Q: The target is a lipocalin-like protein from Flavobacteriaceae: MKNILKNTLLILVSIMLFNCADDDNNENTGQNDIIGEWRLTSGSFYNGADKFAFFNEDNTLDILRETTDNFKGNYHTSYTIDGSEITIEGLSQSGSITYTYILENGILALTSEFTSATLEKVASNTPILSDWITPLEIQEEGNAPWEGSVDIAFNYNKTQLLYGTTNGGDYIALISPTTFKEVGQITTTRAAYAVEVEKYSGSDKYIFQSDNGFDRFYGYFENINTLGVTSAALGSWIKGLASVNNTQIWVASSNQARLYLYNYFTMEIEDSIALEVQPKGLDYQNGLLYVCDGNFLHKCQTTPNFEVIESYGISNFKIKGAAFDGTNFWVNGYNSNEEVYKIIKTNLTL

The starting design is an 87-residue minibinder: MSVKLSPKDERRLFNAFHARYEQLDDMSQDMLKDNYKSGKWTKEDVGKEILEKVKLPKGIKLTPEELMEKFVEFFDENKDKLFAGRL

In silico complex, binder last:
């Protein structure tokens, strides 16, 4: 179960390499000819920046998107074929879309009431998935004890995860990374949304959090639990915080689709980056900013210009936050297949 | 008719609506936005989609009609924020 989607993705790549098929024997069913990887050459499935579609043998479909600033997106759903029509489930029971399709010579043409698209079958030896996304392997996982969390962080000595309790209580939960159970709390007067630990080697480091429904973040001295930072207004849905050093923090202002580099000693915004996505949880390691959005953890440079360098993904898992344990990245988020929130230790290293 | 919740319970309920919206994939979020903005869907149609699988916070007990009323309040307050930054 936990590895089924990774195995399905690997099987699809193998099937494409093995079945680079043939193409002139299939007009009477269409269904077997459609299975595989396809690149969009024009249009879109619905009105997005669609790049690839993967029609799987199990009647699932993955549509991959990319913004102009290289954030990846995806859509995972099911499809059925009836004659010359493909029906794709979109929104719940009210959102399916039916396309008339033509499939000839490795070209797939789709038409619906909303849009049209043309796709070209991917050649068997093309490593599109490895050029598009880097799949994350799950090393350990557990159900999260709280729903709706948007960010996570390790404590200084990497023995506990700080976890936001956006729907639960006015505290930051402390979670064992070995049992995935809540083992403690940092009591605040606020419903923790994003959480972070200041990168400072001294004993009086800040624990940062945003507060759901408020337009700023807060820093509390860890050892005495005393408020020491109240930021300027940075947006009403701050869903990510990533400490850079003992003066600077990256802030994901999701409702503004924007990242801020904020100096909490001078109280100044030192950089501001508009995005085509609403950024979620953040982590900062070795001069790189890791930004969560959709099913992806995006490794980004912030200098000299902002750029998405590489995107890492887990099928059917909306990544909300990320943290680094000194060796591996961990993510939290929502597994849409199991319909539960999870915490996952991944294989990703620096 | 008008549902009364404490400010804290209302905030928790609105967070649950927001969390359910965020569980939707990108295409579903785009379709929801486009259907509403084009007039194909009312606020209540958007609410039907979100409320189908929303998980209510502990201690909040509302009828389906009361829940829809609260969703409409949430949506009226937050739709521009929900739709910001979409392709």
């Amino acid at each position: 179960m936990k590895n089924i989607l990774k195995n399905t993705l690997l099987i699809l790549v193998s099937i494409m390499l093995f079945n680079c098929a043939d193409d002139d024997n299939n007009e009477n069913t269409g269904q077997n000819d459609i299975i595989g990887e396809w690149r969009l050459t024009s249009g879109s499935f619905y009105n997005g920046a669609d790049k690839f579609a993967f029609f799987n043998e199990d009647n699932t479909l993955d549509i991959l998107r990319e913004t102009t600033d290289n954030f990846k997106g995806n859509y995972h759903t099911s499809y059925t074929i009836d004659g010359s029509e493909i029906t794709i489930e979109g929104l719940s029971q009210s959102g399916s879309i039916t396309y008339t399709y033509i499939l000839e010579n490795g070209i797939l043409a789709l038409t619906s009431e909303f849009t049209s698209a043309t796709l070209e079958k991917v050649a068997s030896n093309t490593p599109i998935l490895s050029d598009w996304i880097t799949p994350l392997e799950i090393q350990e996982e557990g159900n999260a004890p709280w729903e709706g969390s948007v960010d996570i962080a390790f404590n200084y000595n990497k023995t506990q995860l700080l976890y936001g309790t956006t729907n639960g209580g006015d505290y930051i939960a402390l979670i064992s990374p070995t049992t995935f159970k809540e083992v403690g709390q940092i009591t605040t007067t606020r419903a923790a949304y994003a959480v972070e630990v200041e990168k400072y080697s001294g004993s009086d480091k800040y624990i940062f959090q945003s507060d759901n429904g408020f337009d700023r973040f807060y820093g509390y001295f860890e050892n005495i639990n005393t408020l020491g930072v109240t930021s300027a207004a940075l947006g009403s849905w701050i869903k990510g915080l990533a400490s850079v050093n003992n003066t600077q923090i990256w802030v994901a202002s999701s409702n503004q689709a924007r990242l801020y580099l904020y100096n909490y000693f001078t109280m100044e915004i030192e950089d501001s980056i508009a995005l085509e996505v609403q950024p979620k949880g953040l982590d900062y390691q070795n001069g790189l900013l890791y930004v969560c959005d959709g099913n992806f953890l995006h490794k980004c440079q912030t200098t000299p210009n902002f750029e998405v360098i590489e995107s890492y993904g887990i099928s059917n898992f909306k990544i909300k936050g990320a943290a680094f344990d000194g060796t591996n990245f961990w993510v939290n988020g929502y597994n849409s297949n199991e319909e539960v929130y999870k915490i996952i230790k991944t294989n990703l290293t620096l | 008719m008008s549902v009364k919740l404490s400010p804290k319970d209302e905030r928790r309920l609105f967070n649950a609506f927001h969390a359910r919206y965020e569980q939707l994939d990108d295409m579903s979020q785009d379709m929801l936005k486009d259907n509403y903005k084009s007039g194909k869907w009312t606020k209540e149609d958007v609410g039907k989609e979100i409320l189908e699988k929303v998980k209510l916070p502990k201690g909040i007990k509302l009828t389906p009609e009361e829940l829809m009323e609260k969703f409409v309040e949430f949506f009226d307050e937050n739709k521009d924020k929900l739709f910001a930054g979409r392709l």

Where do they meet?

A: Binder helix 1 lies against target Y193, W237 and a basic patch of K239, K318 and K320. Helix 2 covers target Y46, Y75 and L91, helix 3 reaches target S92, and helix 4 rests on target W237. All structures and binding outcomes here are computed predictions, not laboratory measurements.

Q: What does S28F+K81H do to the binder?

A: S28 hydrogen-bonds to the target's G90 backbone and touches its L91, while K81 meets target W237, N255 and Q278. The mutant scores below the starting design, which stays. H81 keeps those contacts. F28 lies against target G90, L91 and S92 without the hydrogen bond, and binder E49 loses some of its hold there. Crowding by the ring is plausible, though neither change is tested alone.

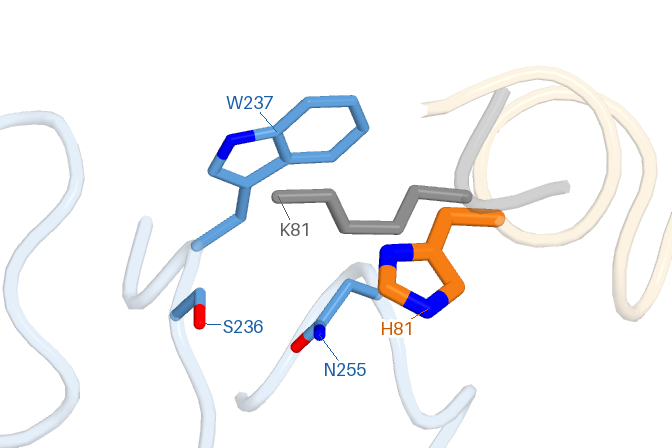
K81H near target S236, W237 and N255, with the old side chain gray, the new one orange and target residues blue. These views use one predicted model apiece and draw its polar contacts as dashes; the text counts only contacts that most of the models share.

Q: How about A19N+D26N?

A: A19 only grazes target G148 and Y341, and D26 is at the fringe of target R65 and K318. Predicted affinity increases, making this the best design so far. N19 settles against target G148, and N26 hydrogen-bonds to target D293. A neutral amide may suit that acidic neighbor better than a carboxylate does, but either change could be responsible.

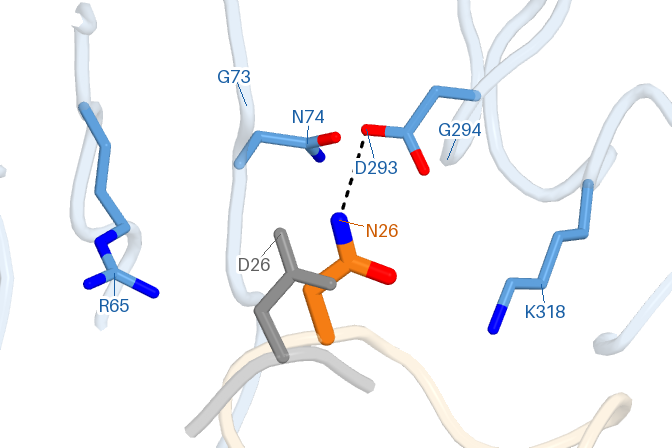
D26N among target R65, N74, D293 and K318.

Q: What happens on adding H18E+M27L+L87F?

A: H18 hydrogen-bonds to target Y193 and K239 and leans on its W237. M27 touches target I63 and Y75, and L87 brushes target N47. The modelled interaction gets weaker, so the mutant is dropped. E18 forms a salt bridge with target K239, L27 meets target Y46 and Y75, and F87 reaches target R65. Binder K40 and A84 lose contacts, which might outweigh those gains.

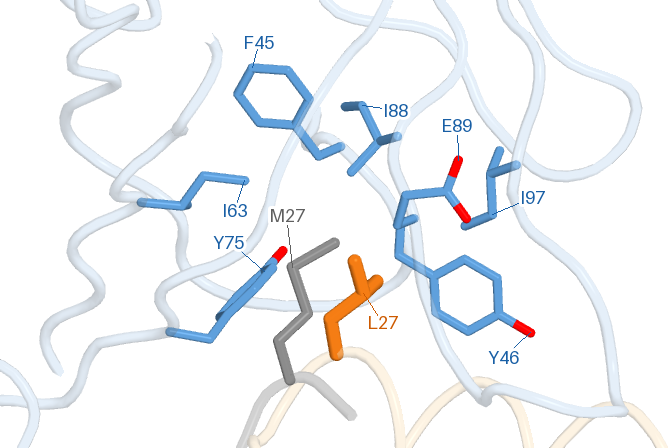
M27L with target Y46, I63, Y75 and I88.

Q: And R11Q+F83Y+G85A?

A: R11 makes a salt bridge with target D211. F83 scarcely reaches target Q278, and G85 skims target A257, E276 and V277. This underperforms the best design so far in silico. A85 nestles against target Q256, A257 and Q278, but Y83 finds no lasting partner. The salt bridge disappears, as do backbone hydrogen bonds from binder K81 and A84 to target Q278, and these losses may explain the decline.

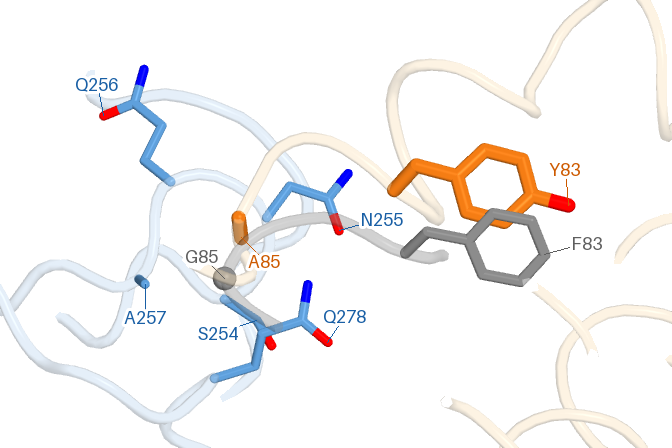
G85A and F83Y beside target Q256, A257 and Q278.

Q: What comes of N19Q+K53S?

A: N19 rests on target G148, and K53 pairs with target E339. Predicted binding is much weaker. Q19 adds hydrogen bonds to target G148 and T166, whereas the short, neutral S53 makes no stable contact. The lost charge pair is a likely cost, although the longer side chain at 19 may also matter.

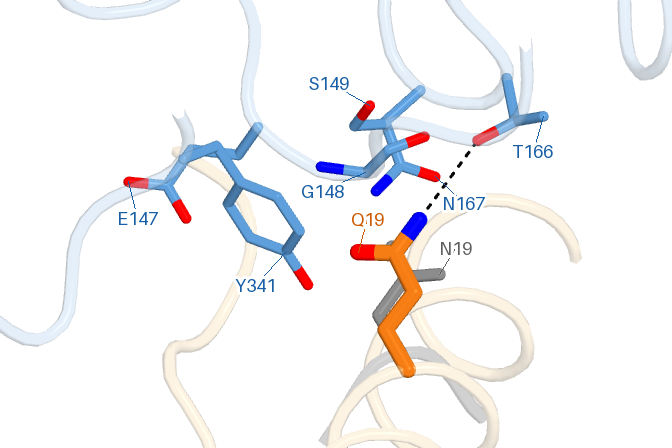
N19Q near target G148, T166 and N167.

Q: How does N19H+D25L fare?

A: N19 again starts against target G148, and D25, in the loop after helix 1, touches target Y75. The mutant scores far below the best design so far. It cannot be placed reliably on the target, so contacts offer no explanation.

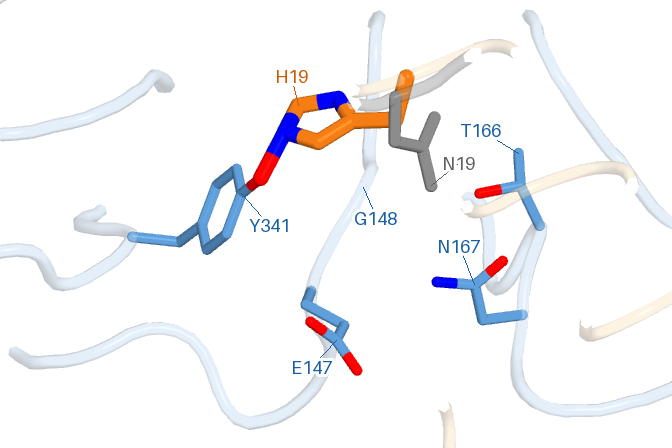
N19H with target G148, T166 and Y341.

Q: What about D25P+L87F?

A: D25 lies on target Y75, and the terminal L87 hardly reaches target N47. The modelled interaction gets stronger, and both changes carry forward. P25 only brushes target K318, but neighboring binder N26 now engages target N74 and Y75. F87 spreads over target A49, R65, T67 and V277. Proline may steady the loop while the ring anchors the tail. L87F also appears in a mutant that scores lower, so its value may depend on its companions.

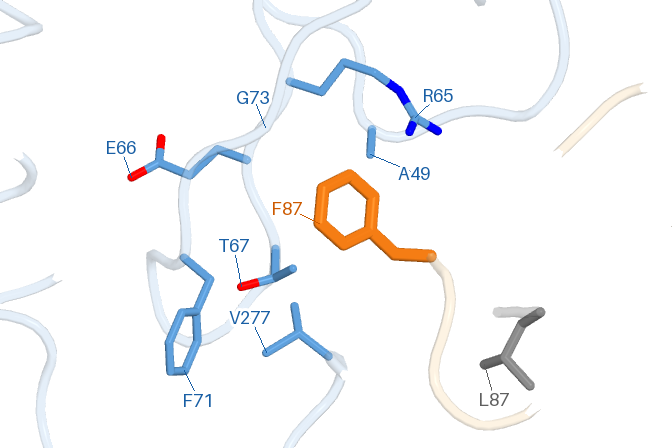
L87F near target A49, R65, T67 and V277, with the old binder laid onto the new pose.

Q: What does Q23Y+D30S+A84L give?

A: Q23 sits against target Y334 and Y341, hydrogen-bonding to the latter. D30 has a salt bridge to target R65 and a hydrogen bond to target Y75, and the A84 backbone bonds to target Q278. Predicted affinity decreases sharply, and no dependable bound arrangement emerges. Added bulk or the missing charge could be responsible, but that is conjecture.

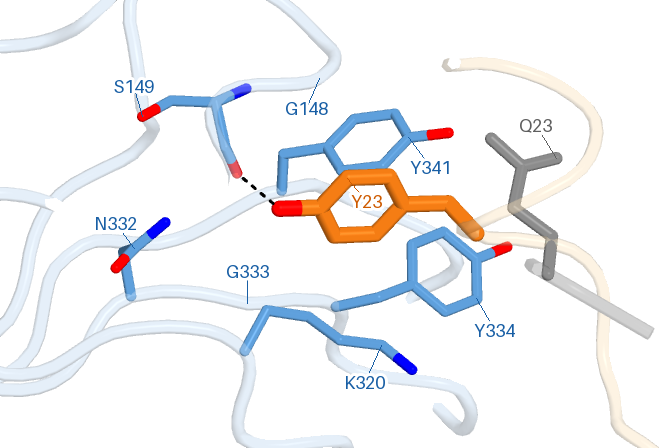
Q23Y among target K320, Y334 and Y341.

Q: And H18E+Q23E+W41I?

A: H18 contacts target Y193, W237 and K239, Q23 meets target Y334 and Y341, and W41 touches target L91. This outperforms the best design so far in silico and replaces it. E18 keeps the aromatic contacts and forms a salt bridge with target K239, while E23 holds both tyrosines. I41 loses touch with the target, whose L91 now meets binder L32. Extra negative charge plausibly suits the basic patch, though H18E also occurs in an earlier, lower-scoring mutant and cannot take sole credit.

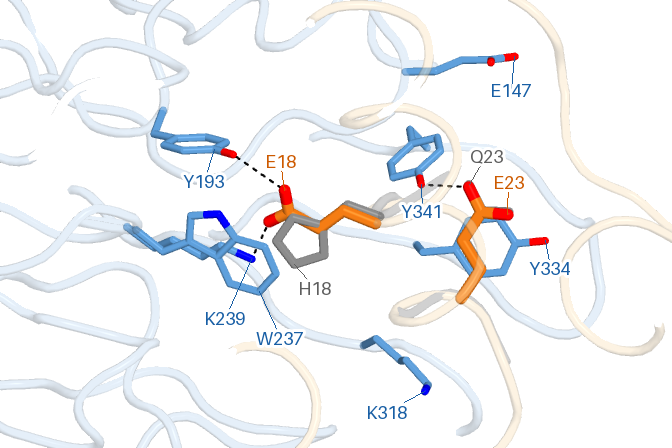
H18E and Q23E with target Y193, W237, K239, Y334 and Y341.

Q: What follows from R12L+K55Y?

A: R12 grazes target N167, and K55 forms a salt bridge with target E147. The modelled interaction gets far weaker. L12 and Y55 rest against those same partners, but the charge pair is gone, as is the one between binder E22 and target K320. The new packing probably cannot repay those losses.

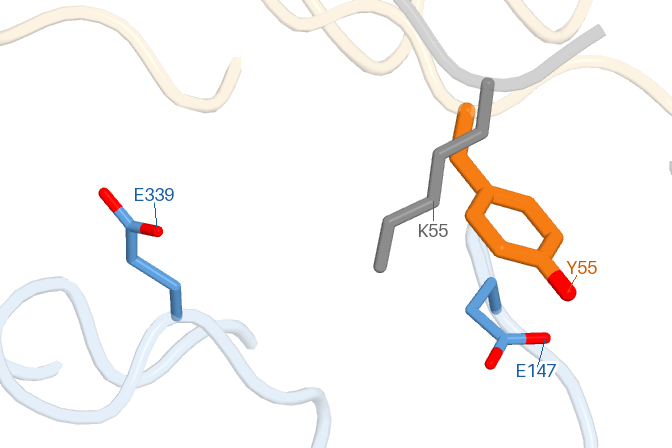
K55Y beside target E147 and E339.

Q: How about K8Q+N26A?

A: K8 pairs with target D170. N26 hydrogen-bonds to target N74, N295 and K318 and touches its Y75. Predicted binding is weaker. Q8 has no regular partner, and A26 keeps only the contact with target Y75. A methyl group cannot replace the amide's hydrogen bonds, which likely matters, perhaps along with the lost salt bridge.

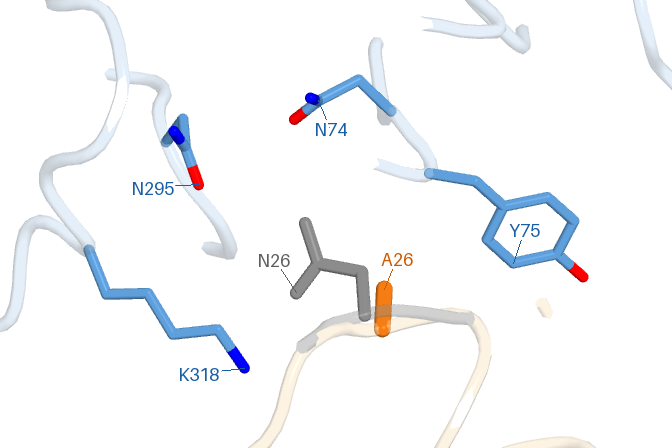
N26A among target N74, Y75, N295 and K318.

Q: What happens with M27L+S28T?

A: M27 lies against target Y46, Y75 and I88, and S28 bonds to the target's G90 backbone. Predicted affinity is about unchanged, and the best design so far stays. L27 keeps both tyrosines and T28 keeps the hydrogen bond, so these conservative changes seem to preserve the useful chemistry.

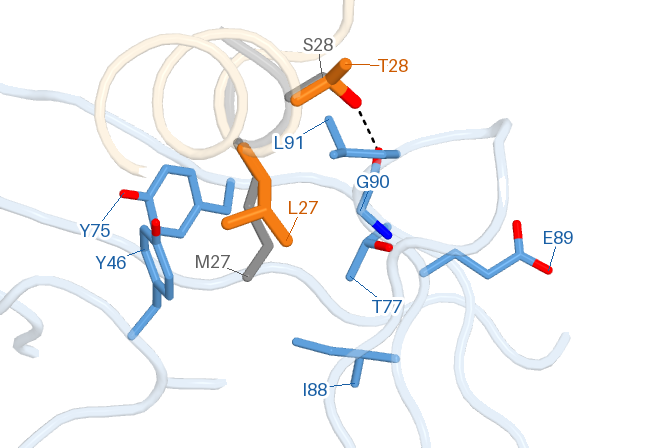
M27L and S28T near target Y46, Y75, I88 and G90.

Q: And E23L+K53R?

A: E23 touches target Y334 and hydrogen-bonds to its Y341, while K53 pairs with target E339. The mutant underperforms the best design so far by a wide margin in silico. R53 retains the salt bridge. L23 keeps target Y334 but loses Y341, and its backbone bonds to target K318 in place of those of binder E22 and L24. That disturbance points tentatively to position 23.

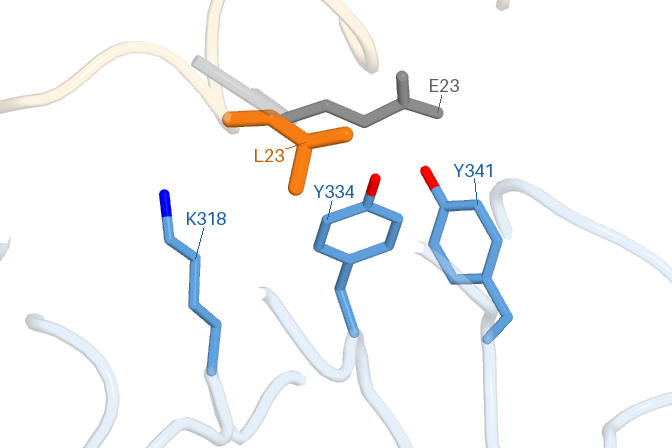
E23L with target K318, Y334 and Y341.

Q: What does N26S+F87Q do?

A: N26 bonds to target N74, N295 and K318, and F87 covers target A49, R65, E66 and T67. Predicted binding is far weaker. S26 only skims target R65 and Y75, Q87 has no persistent contact, and binder D30 lets go of target Y75. Serine is probably too short for the network and glutamine a poor substitute for the ring, though their shares cannot be separated.

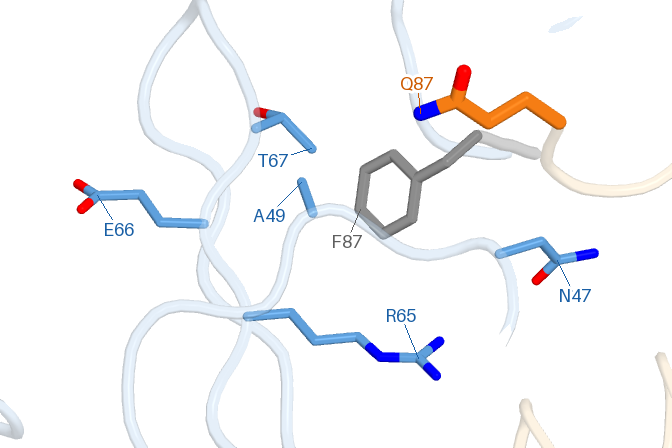
F87Q near target A49, R65, E66 and T67.

Q: Which design is best overall?

A: The one carrying H18E+A19N+Q23E+D25P+D26N+W41I+L87F. It scores far above the start, with a confidently predicted interface. Its sequence is: MSVKLSPKDERRLFNAFENRYEELPNMSQDMLKDNYKSGKITKEDVGKEILEKVKLPKGIKLTPEELMEKFVEFFDENKDKLFAGRF

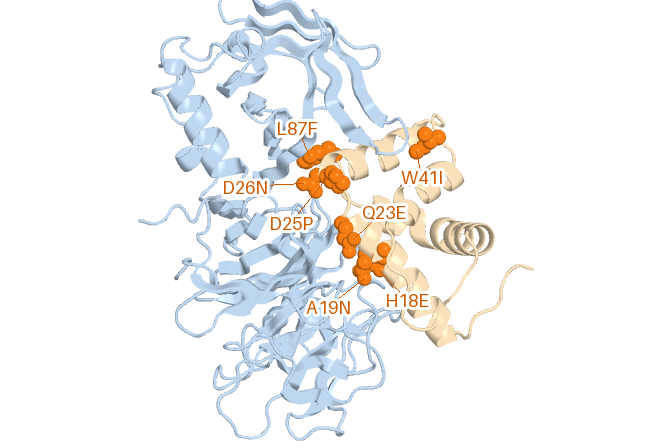
The final complex, with the target pale blue, the binder pale orange and side chains that differ from the start as orange spheres.

Q: What does this target want from a binder?

A: The changes come in groups, so single-position preferences are inferences. The predictions favor an acidic face on helix 1, with E18 and E22 meeting target lysines and E23 against target Y334 and Y341. They also favor asparagine at 19, proline at 25 and a hydrogen-bonding asparagine at 26.

Further along helix 2, the modelled interface uses hydrophobic side chains at 27 and 31, a small hydroxyl at 28 and an acid at 30. Leucine at 27 with threonine at 28 is tolerated. Binder E49 and E52 bond to target S92 and Q93, binder K53 and K55 pair with target acids, helix 4 covers target W237, and an aromatic ring at 87 lies beside target R65.

The predictions disfavor mutants that put large hydrophobic groups at 23 or 28, enlarge N19, shorten N26, remove the ring at 87, or strip the charge from 30, 53 or 55.